Q: The target is a YCII-related domain-containing protein: MKYVILIHSNPQPWGHPTGDYLAEYQDLTQEQRDAIDSDFEKLLGQMQERGELLGGEALGDPTSSKLYNWSSGEATSNDGPYAESNEHLAGFFTIDVESQDRAEEVAAGFAGPGETVELRPIMG

The starting design is a 66-residue minibinder: MRKLSKETIEELKELIKEAKDLHDGAKVYYKVYKKNFPDYSKKFSYSFDELWAVLQVKKIRRELAQ

How does it sit on the target?

A: Mostly through its third helix. Binder Y46, F48 and L51 cover a largely nonpolar patch that includes target F40, L44, A58 and F93. Further along, binder K58, K59 and R62 pair with an acidic stretch formed by target D20, D37, E41 and D34. From helix 2, L22 and H23 touch target D20 and H16. All structures and outcomes here are computed predictions, plausible but untested by experiment.

Q: What happens in the first step, K58M with R62Y?

A: Predicted binding is sharply reduced, and the binder has no reliable placement. Both changes remove positive charge: K58 forms salt bridges with target D20 and D37 and a hydrogen bond with Y25, while R62 pairs with target D34. Losing these is the likely cause.

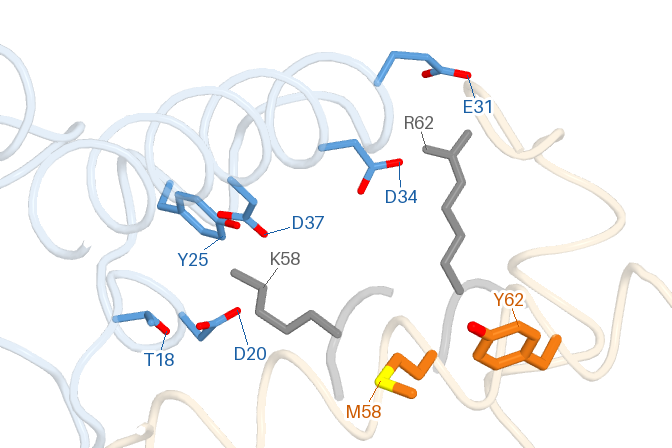
K58M and R62Y overlaid on the earlier pose near target D20, D34 and D37, with old side chains gray, new ones orange and target residues blue. The close-ups each come from a single predicted structure, whose polar contacts are dashed; a bond that most other predictions lack is treated as absent in the text.

Q: What about E50M, in helix 3?

A: Predicted binding is essentially unchanged. Neither side chain holds a steady contact with the target. New packing elsewhere, including binder F44 against target Q48, brings no clear benefit, so the starting design stays.

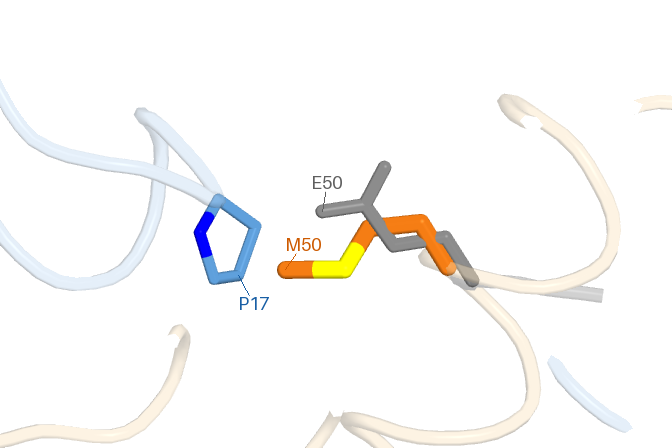
E50M beside target P17.

Q: And L55H?

A: It comes out behind in the prediction, with no dependable pose. Binder L55 lies against target D37 and E41, and a stiffer, more polar ring may fit that space less well.

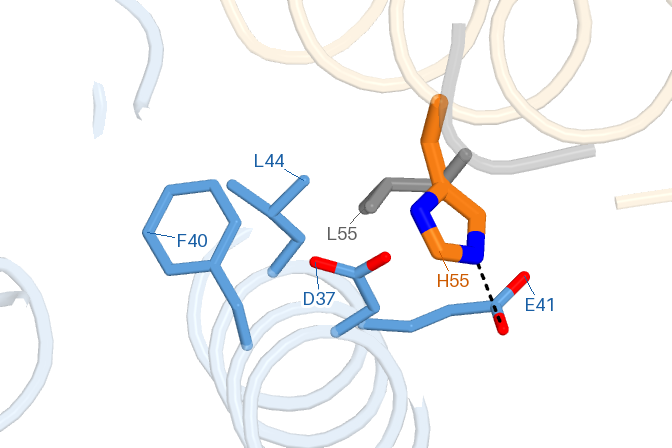
L55H with target D37, F40, E41 and L44.

Q: How do M1V, L55N and R62M do together?

A: They fall far behind in the prediction, and the placement is uncertain. Binder M1 only grazes target Q48, so the likelier costs are replacing the nonpolar L55 and removing R62's salt bridge to target D34.

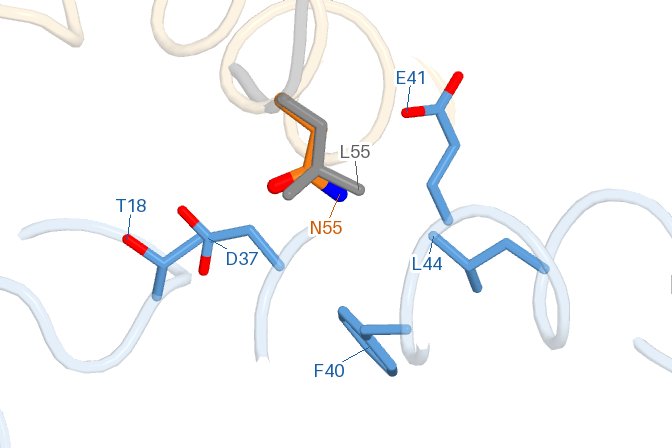
L55N overlaid on the earlier pose near target D37 and E41.

Q: What do F48I and R61E do?

A: Predicted binding is improved, and both changes are carried forward. The pose shifts: where F48 rests on target L44 and Q48, I48 lies against target L53, G55 and G56. Binder F44 gains contacts with target L53, L54 and G55, while H23 leaves target H16. Position 61 has no lasting contact either way, which suggests that the smaller isoleucine helps the binder settle against the target's strand, where glycines leave room for a close approach.

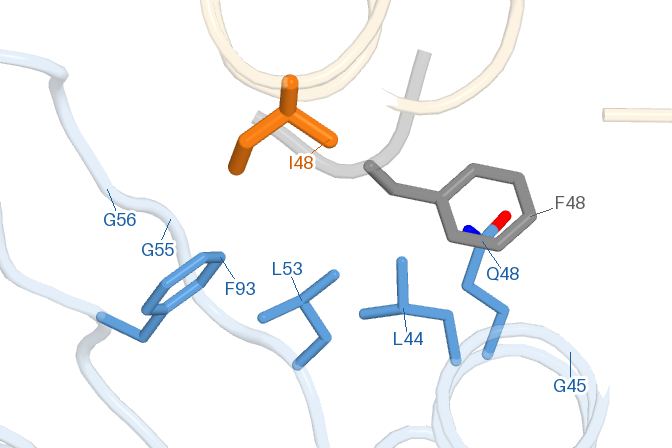
F48I among target L44, Q48, L53, G55 and G56.

Q: On that design, what about S47A, E50S and V54T?

A: Predicted binding is reduced. Alanine cannot make S47's hydrogen bonds to target E57 and the A58 backbone, and S50 loses the glutamate's hydrogen bond to target H16. T54 touches target P17 as valine does. This step alone cannot apportion the loss.

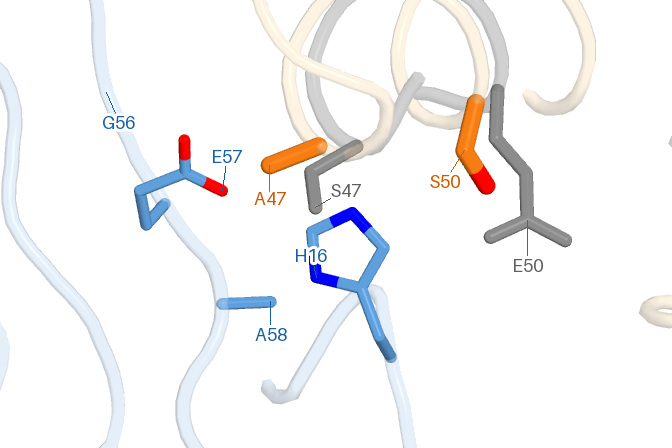
S47A and E50S with target H16, E57 and A58.

Q: And F44M, S47M and R62Y?

A: That variant comes out far behind in the prediction, without a trustworthy pose. It replaces the loop's aromatic ring on the target strand, the serine hydroxyl and the charge facing target D34, any of which could matter.

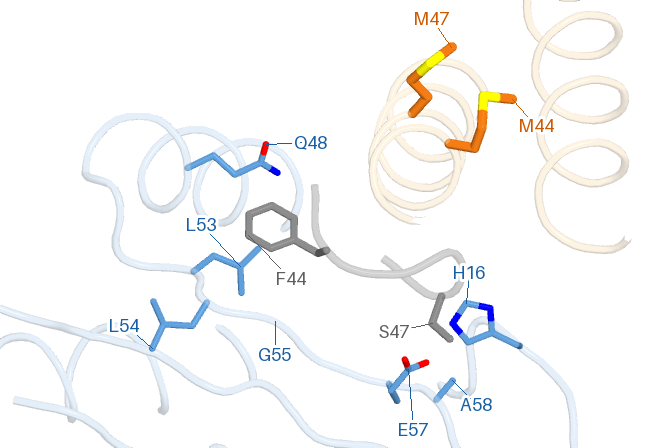
F44M and S47M overlaid on the earlier pose near target L53, G55, E57 and A58.

Q: How does L51I with W52E fare?

A: Predicted binding is reduced. I51 keeps target F40 and F93 but exchanges P17 and L44 for H16. E52 forms a hydrogen bond with target Q48 in place of tryptophan's packing on target E41, L44 and G45. Poorer coverage of the nonpolar patch may be responsible.

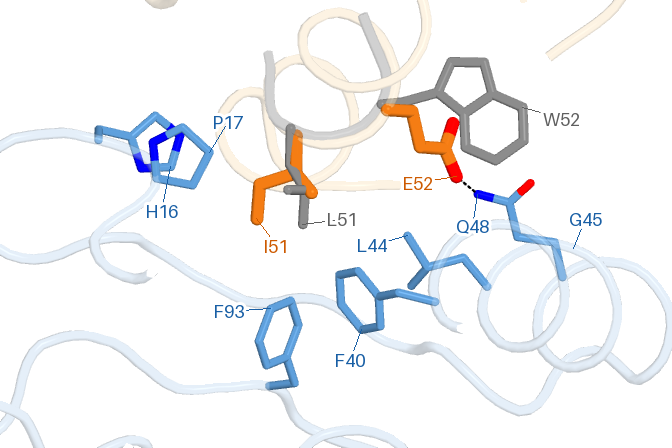
L51I and W52E with target F40, L44, Q48 and F93.

Q: What does S47A do alone?

A: It comes out behind in the prediction. Alanine still touches target E57 and A58, but both hydrogen bonds are gone. With the change isolated, the serine hydroxyl looks valuable, probably as an anchor to the target strand.

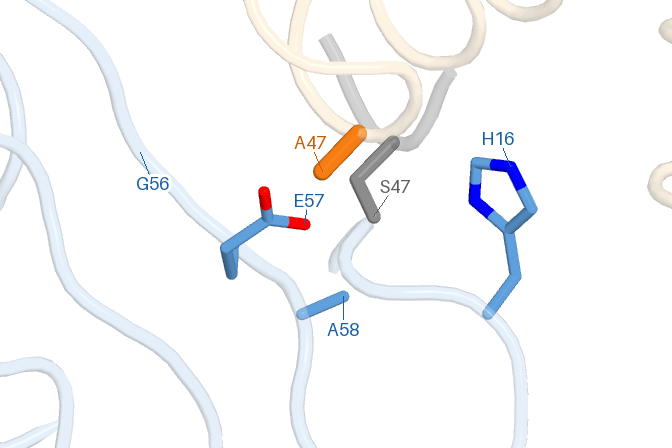
S47A beside target G56, E57 and A58.

Q: And R2P, near the binder's N terminus?

A: Predicted binding is reduced. Neither residue steadily touches the target. Binder F44 loses target L54 and G55, but the contacts do not explain how proline would cause that.

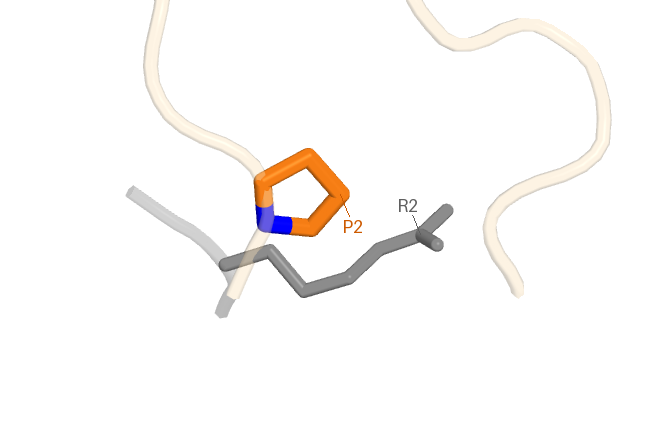
R2P, with no target residue near enough to show.

Q: What comes of E50I?

A: It comes out ahead in the prediction and becomes the best design so far. Glutamate's hydrogen bond to target H16 gives way to a glancing touch, while binder L51 loses target P17 and L55 loses target D37. These contacts do not explain the gain, though they suggest that the hydrogen bond is dispensable.

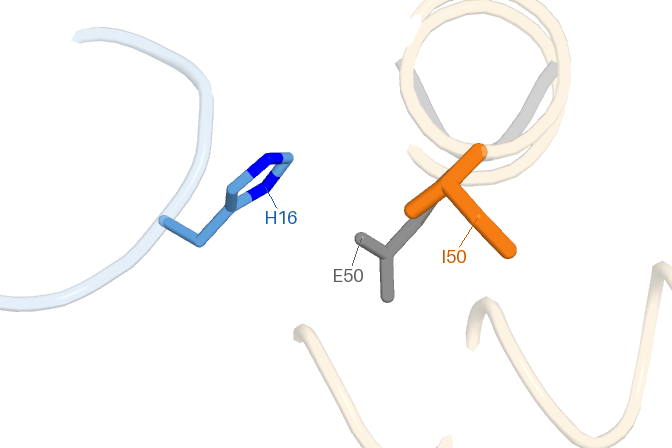
E50I beside target H16.

Q: What about I48F with K58R?

A: Predicted binding is greatly reduced. R58 keeps the salt bridges to target D20 and D37 and the hydrogen bond to Y25. F48 turns from target G55 and G56 toward L44 and F93, and binder S47 loses its bond to the target A58 backbone. Either change could contribute.

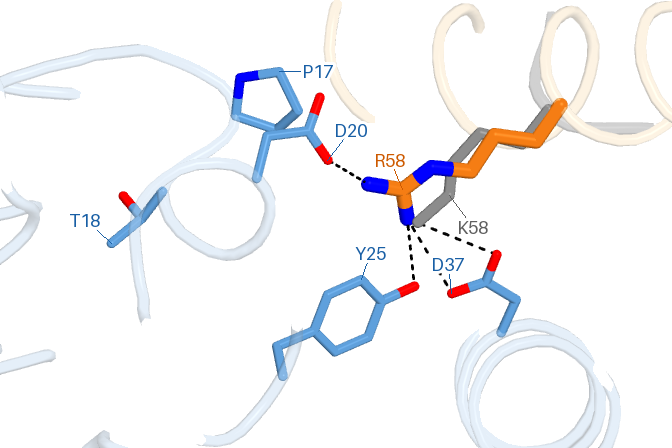
K58R with target D20, Y25 and D37.

Q: And I48F by itself?

A: It comes out behind in the prediction, though by less than the pair. Again the ring leaves the target's glycines and S47 loses its backbone bond, so isoleucine seems to suit this strand better. The larger drop with K58R implies that arginine adds a cost despite keeping the charge.

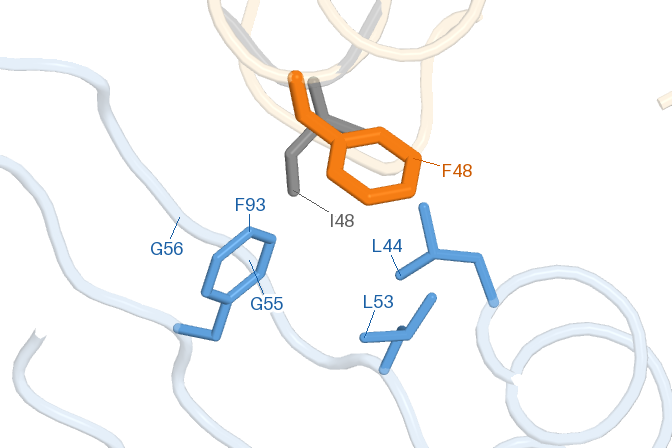
I48F among target L44, L53, G55, G56 and F93.

Q: How do L51N and W52I do?

A: Predicted binding is strongly reduced. L51's packing on target F40, L44 and F93 disappears, with asparagine only brushing target H16 and P17. I52 retains just a trace of tryptophan's contact with target L44. A polar residue facing the aromatic patch is a plausible cause, but it is not tested alone.

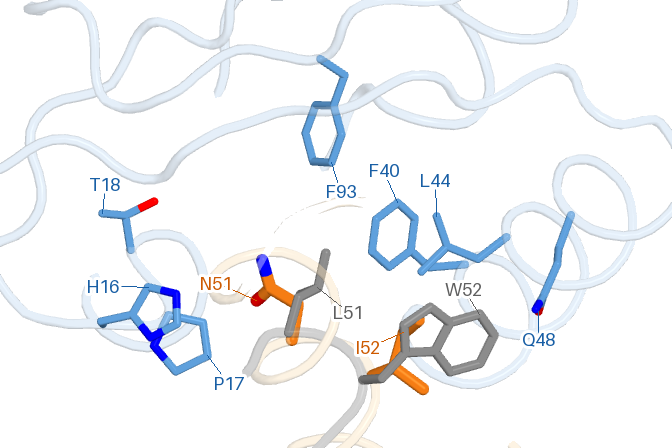
L51N and W52I with target F40, L44 and F93.

Q: What happens with K42E, W52M and V54A?

A: Predicted binding is improved, and all three join the best design so far. Position 42 has no steady contact before or after, M52 only skims target Q48 and L53, and A54 stays on target P17. Binder L51 loses target L44, but new hydrogen bonds join binder D21 and the H23 backbone to target Y21, and the binder S47 backbone to target H16. Smaller side chains may let the binder sit closer, although no single change can take the credit.

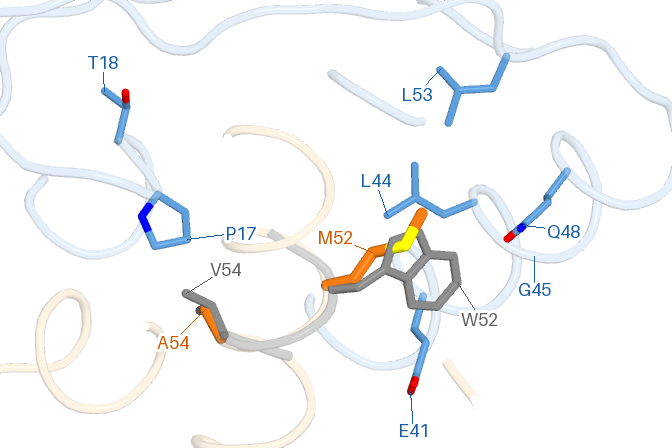
W52M and V54A with target P17, L44, Q48 and L53.

Q: What about H23E, L55F and K58R?

A: They come out far behind in the prediction. E23 still touches target H16 but loses the backbone bond to target Y21. F55 trades target D37 for F40 and L44, and R58 keeps both salt bridges but loses target Y25. Extra bulk on helix 3 may disturb the surrounding hydrogen bonds.

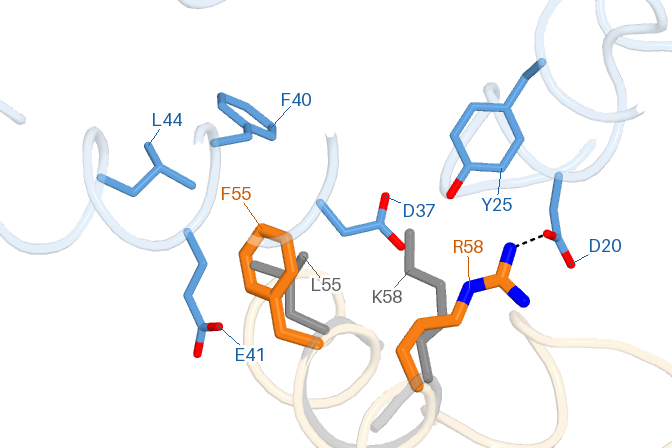
K58R and L55F with target D20, Y25, D37 and F40.

Q: And K43I, I48F and I50F?

A: Predicted binding is heavily reduced, leaving no credible pose. Binder K43 hardly reaches target Q48, whereas I48 sits on the target strand and I50 on target H16. Two aromatic rings may crowd these sites, and I48F is already unfavorable alone.

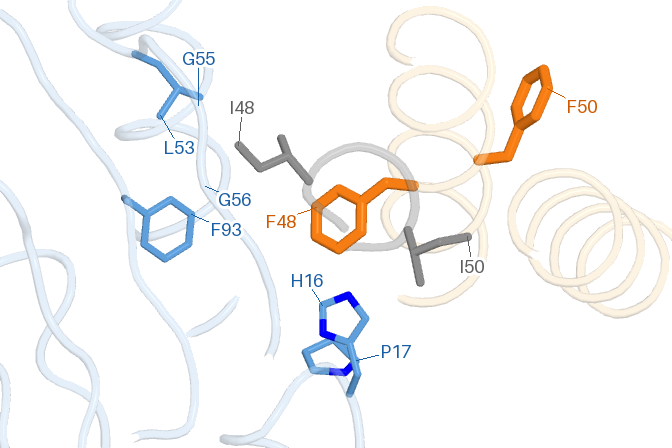
I48F and I50F overlaid on the earlier pose near target H16, L53, G55 and G56.

Q: How do R2E, S45N and R62K fare?

A: This variant comes out behind in the prediction. Position 2 still has no steady contact, N45 keeps the bond to the target G56 backbone and adds one to E57, and K62 still pairs with target D34. The visible losses lie elsewhere, as binder D21, L22 and H23 give up contacts with target Y21 and D20. Which change causes this is unclear.

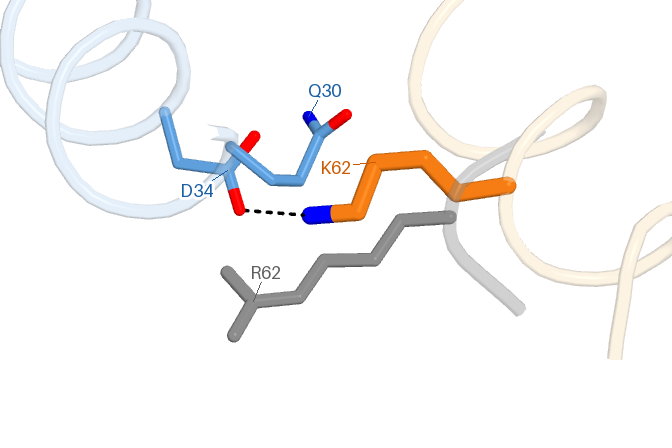
R62K with target Q30 and D34.

Q: What does R62H do?

A: Predicted binding is reduced. Histidine forms hydrogen bonds with target Q30 and D34, but the salt bridge is lost, as is binder D21's bond to target Y21. A short, mostly neutral ring seems a poor substitute for arginine's reach and charge.

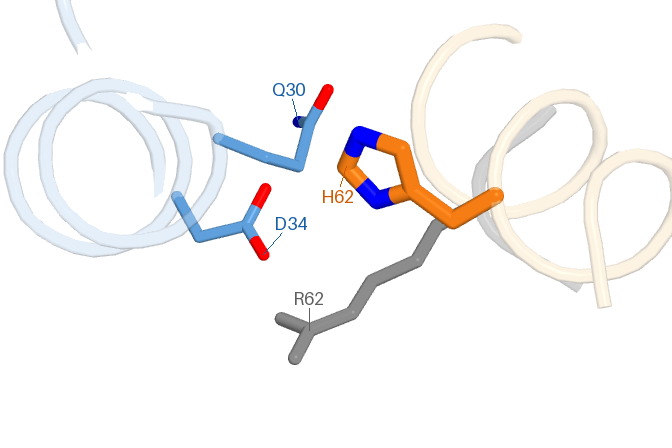
R62H with target Q30 and D34.

Q: Which design is best overall?

A: The one carrying K42E, F48I, E50I, W52M, V54A and R61E. It comes out far ahead of the start in the prediction, with a confidently modelled interface.

Its sequence is: MRKLSKETIEELKELIKEAKDLHDGAKVYYKVYKKNFPDYSEKFSYSIDILMAALQVKKIERELAQ

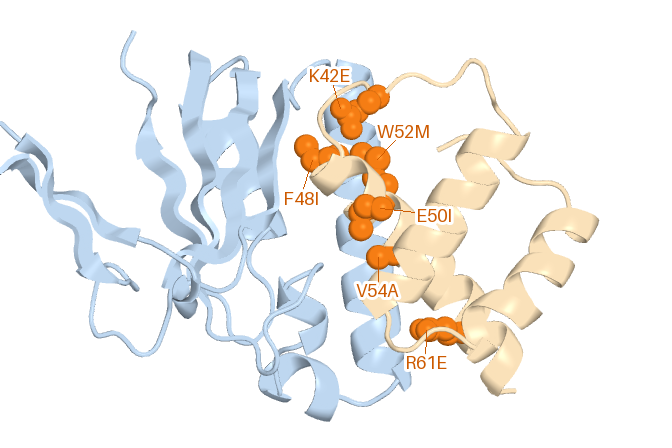
The final complex, with the target pale blue, the binder pale orange and side chains that differ from the start as orange spheres.

Q: So what does this target want from a binder?

A: The predictions favor a helix with a compact nonpolar face and a positively charged end. Binder S47 supplies a hydroxyl for target E57 and A58, and I48 fits over target G55 and G56, with binder F44 and S45 alongside. L51 covers target F40 and F93, and L55 rests on target D37 and E41. Isoleucine is preferred to glutamate at binder position 50, and the smaller M52 and A54 are favored as part of a group. For the target's acids, K58 meets D20 and D37, K59 meets E41, and R62 meets D34.

The predictions disfavor losing the hydroxyl at binder position 47, phenylalanine at 48, and histidine at 55 or 62. Combined changes also argue, less directly, against asparagine at 51 or 55 and against replacing K58, even with arginine.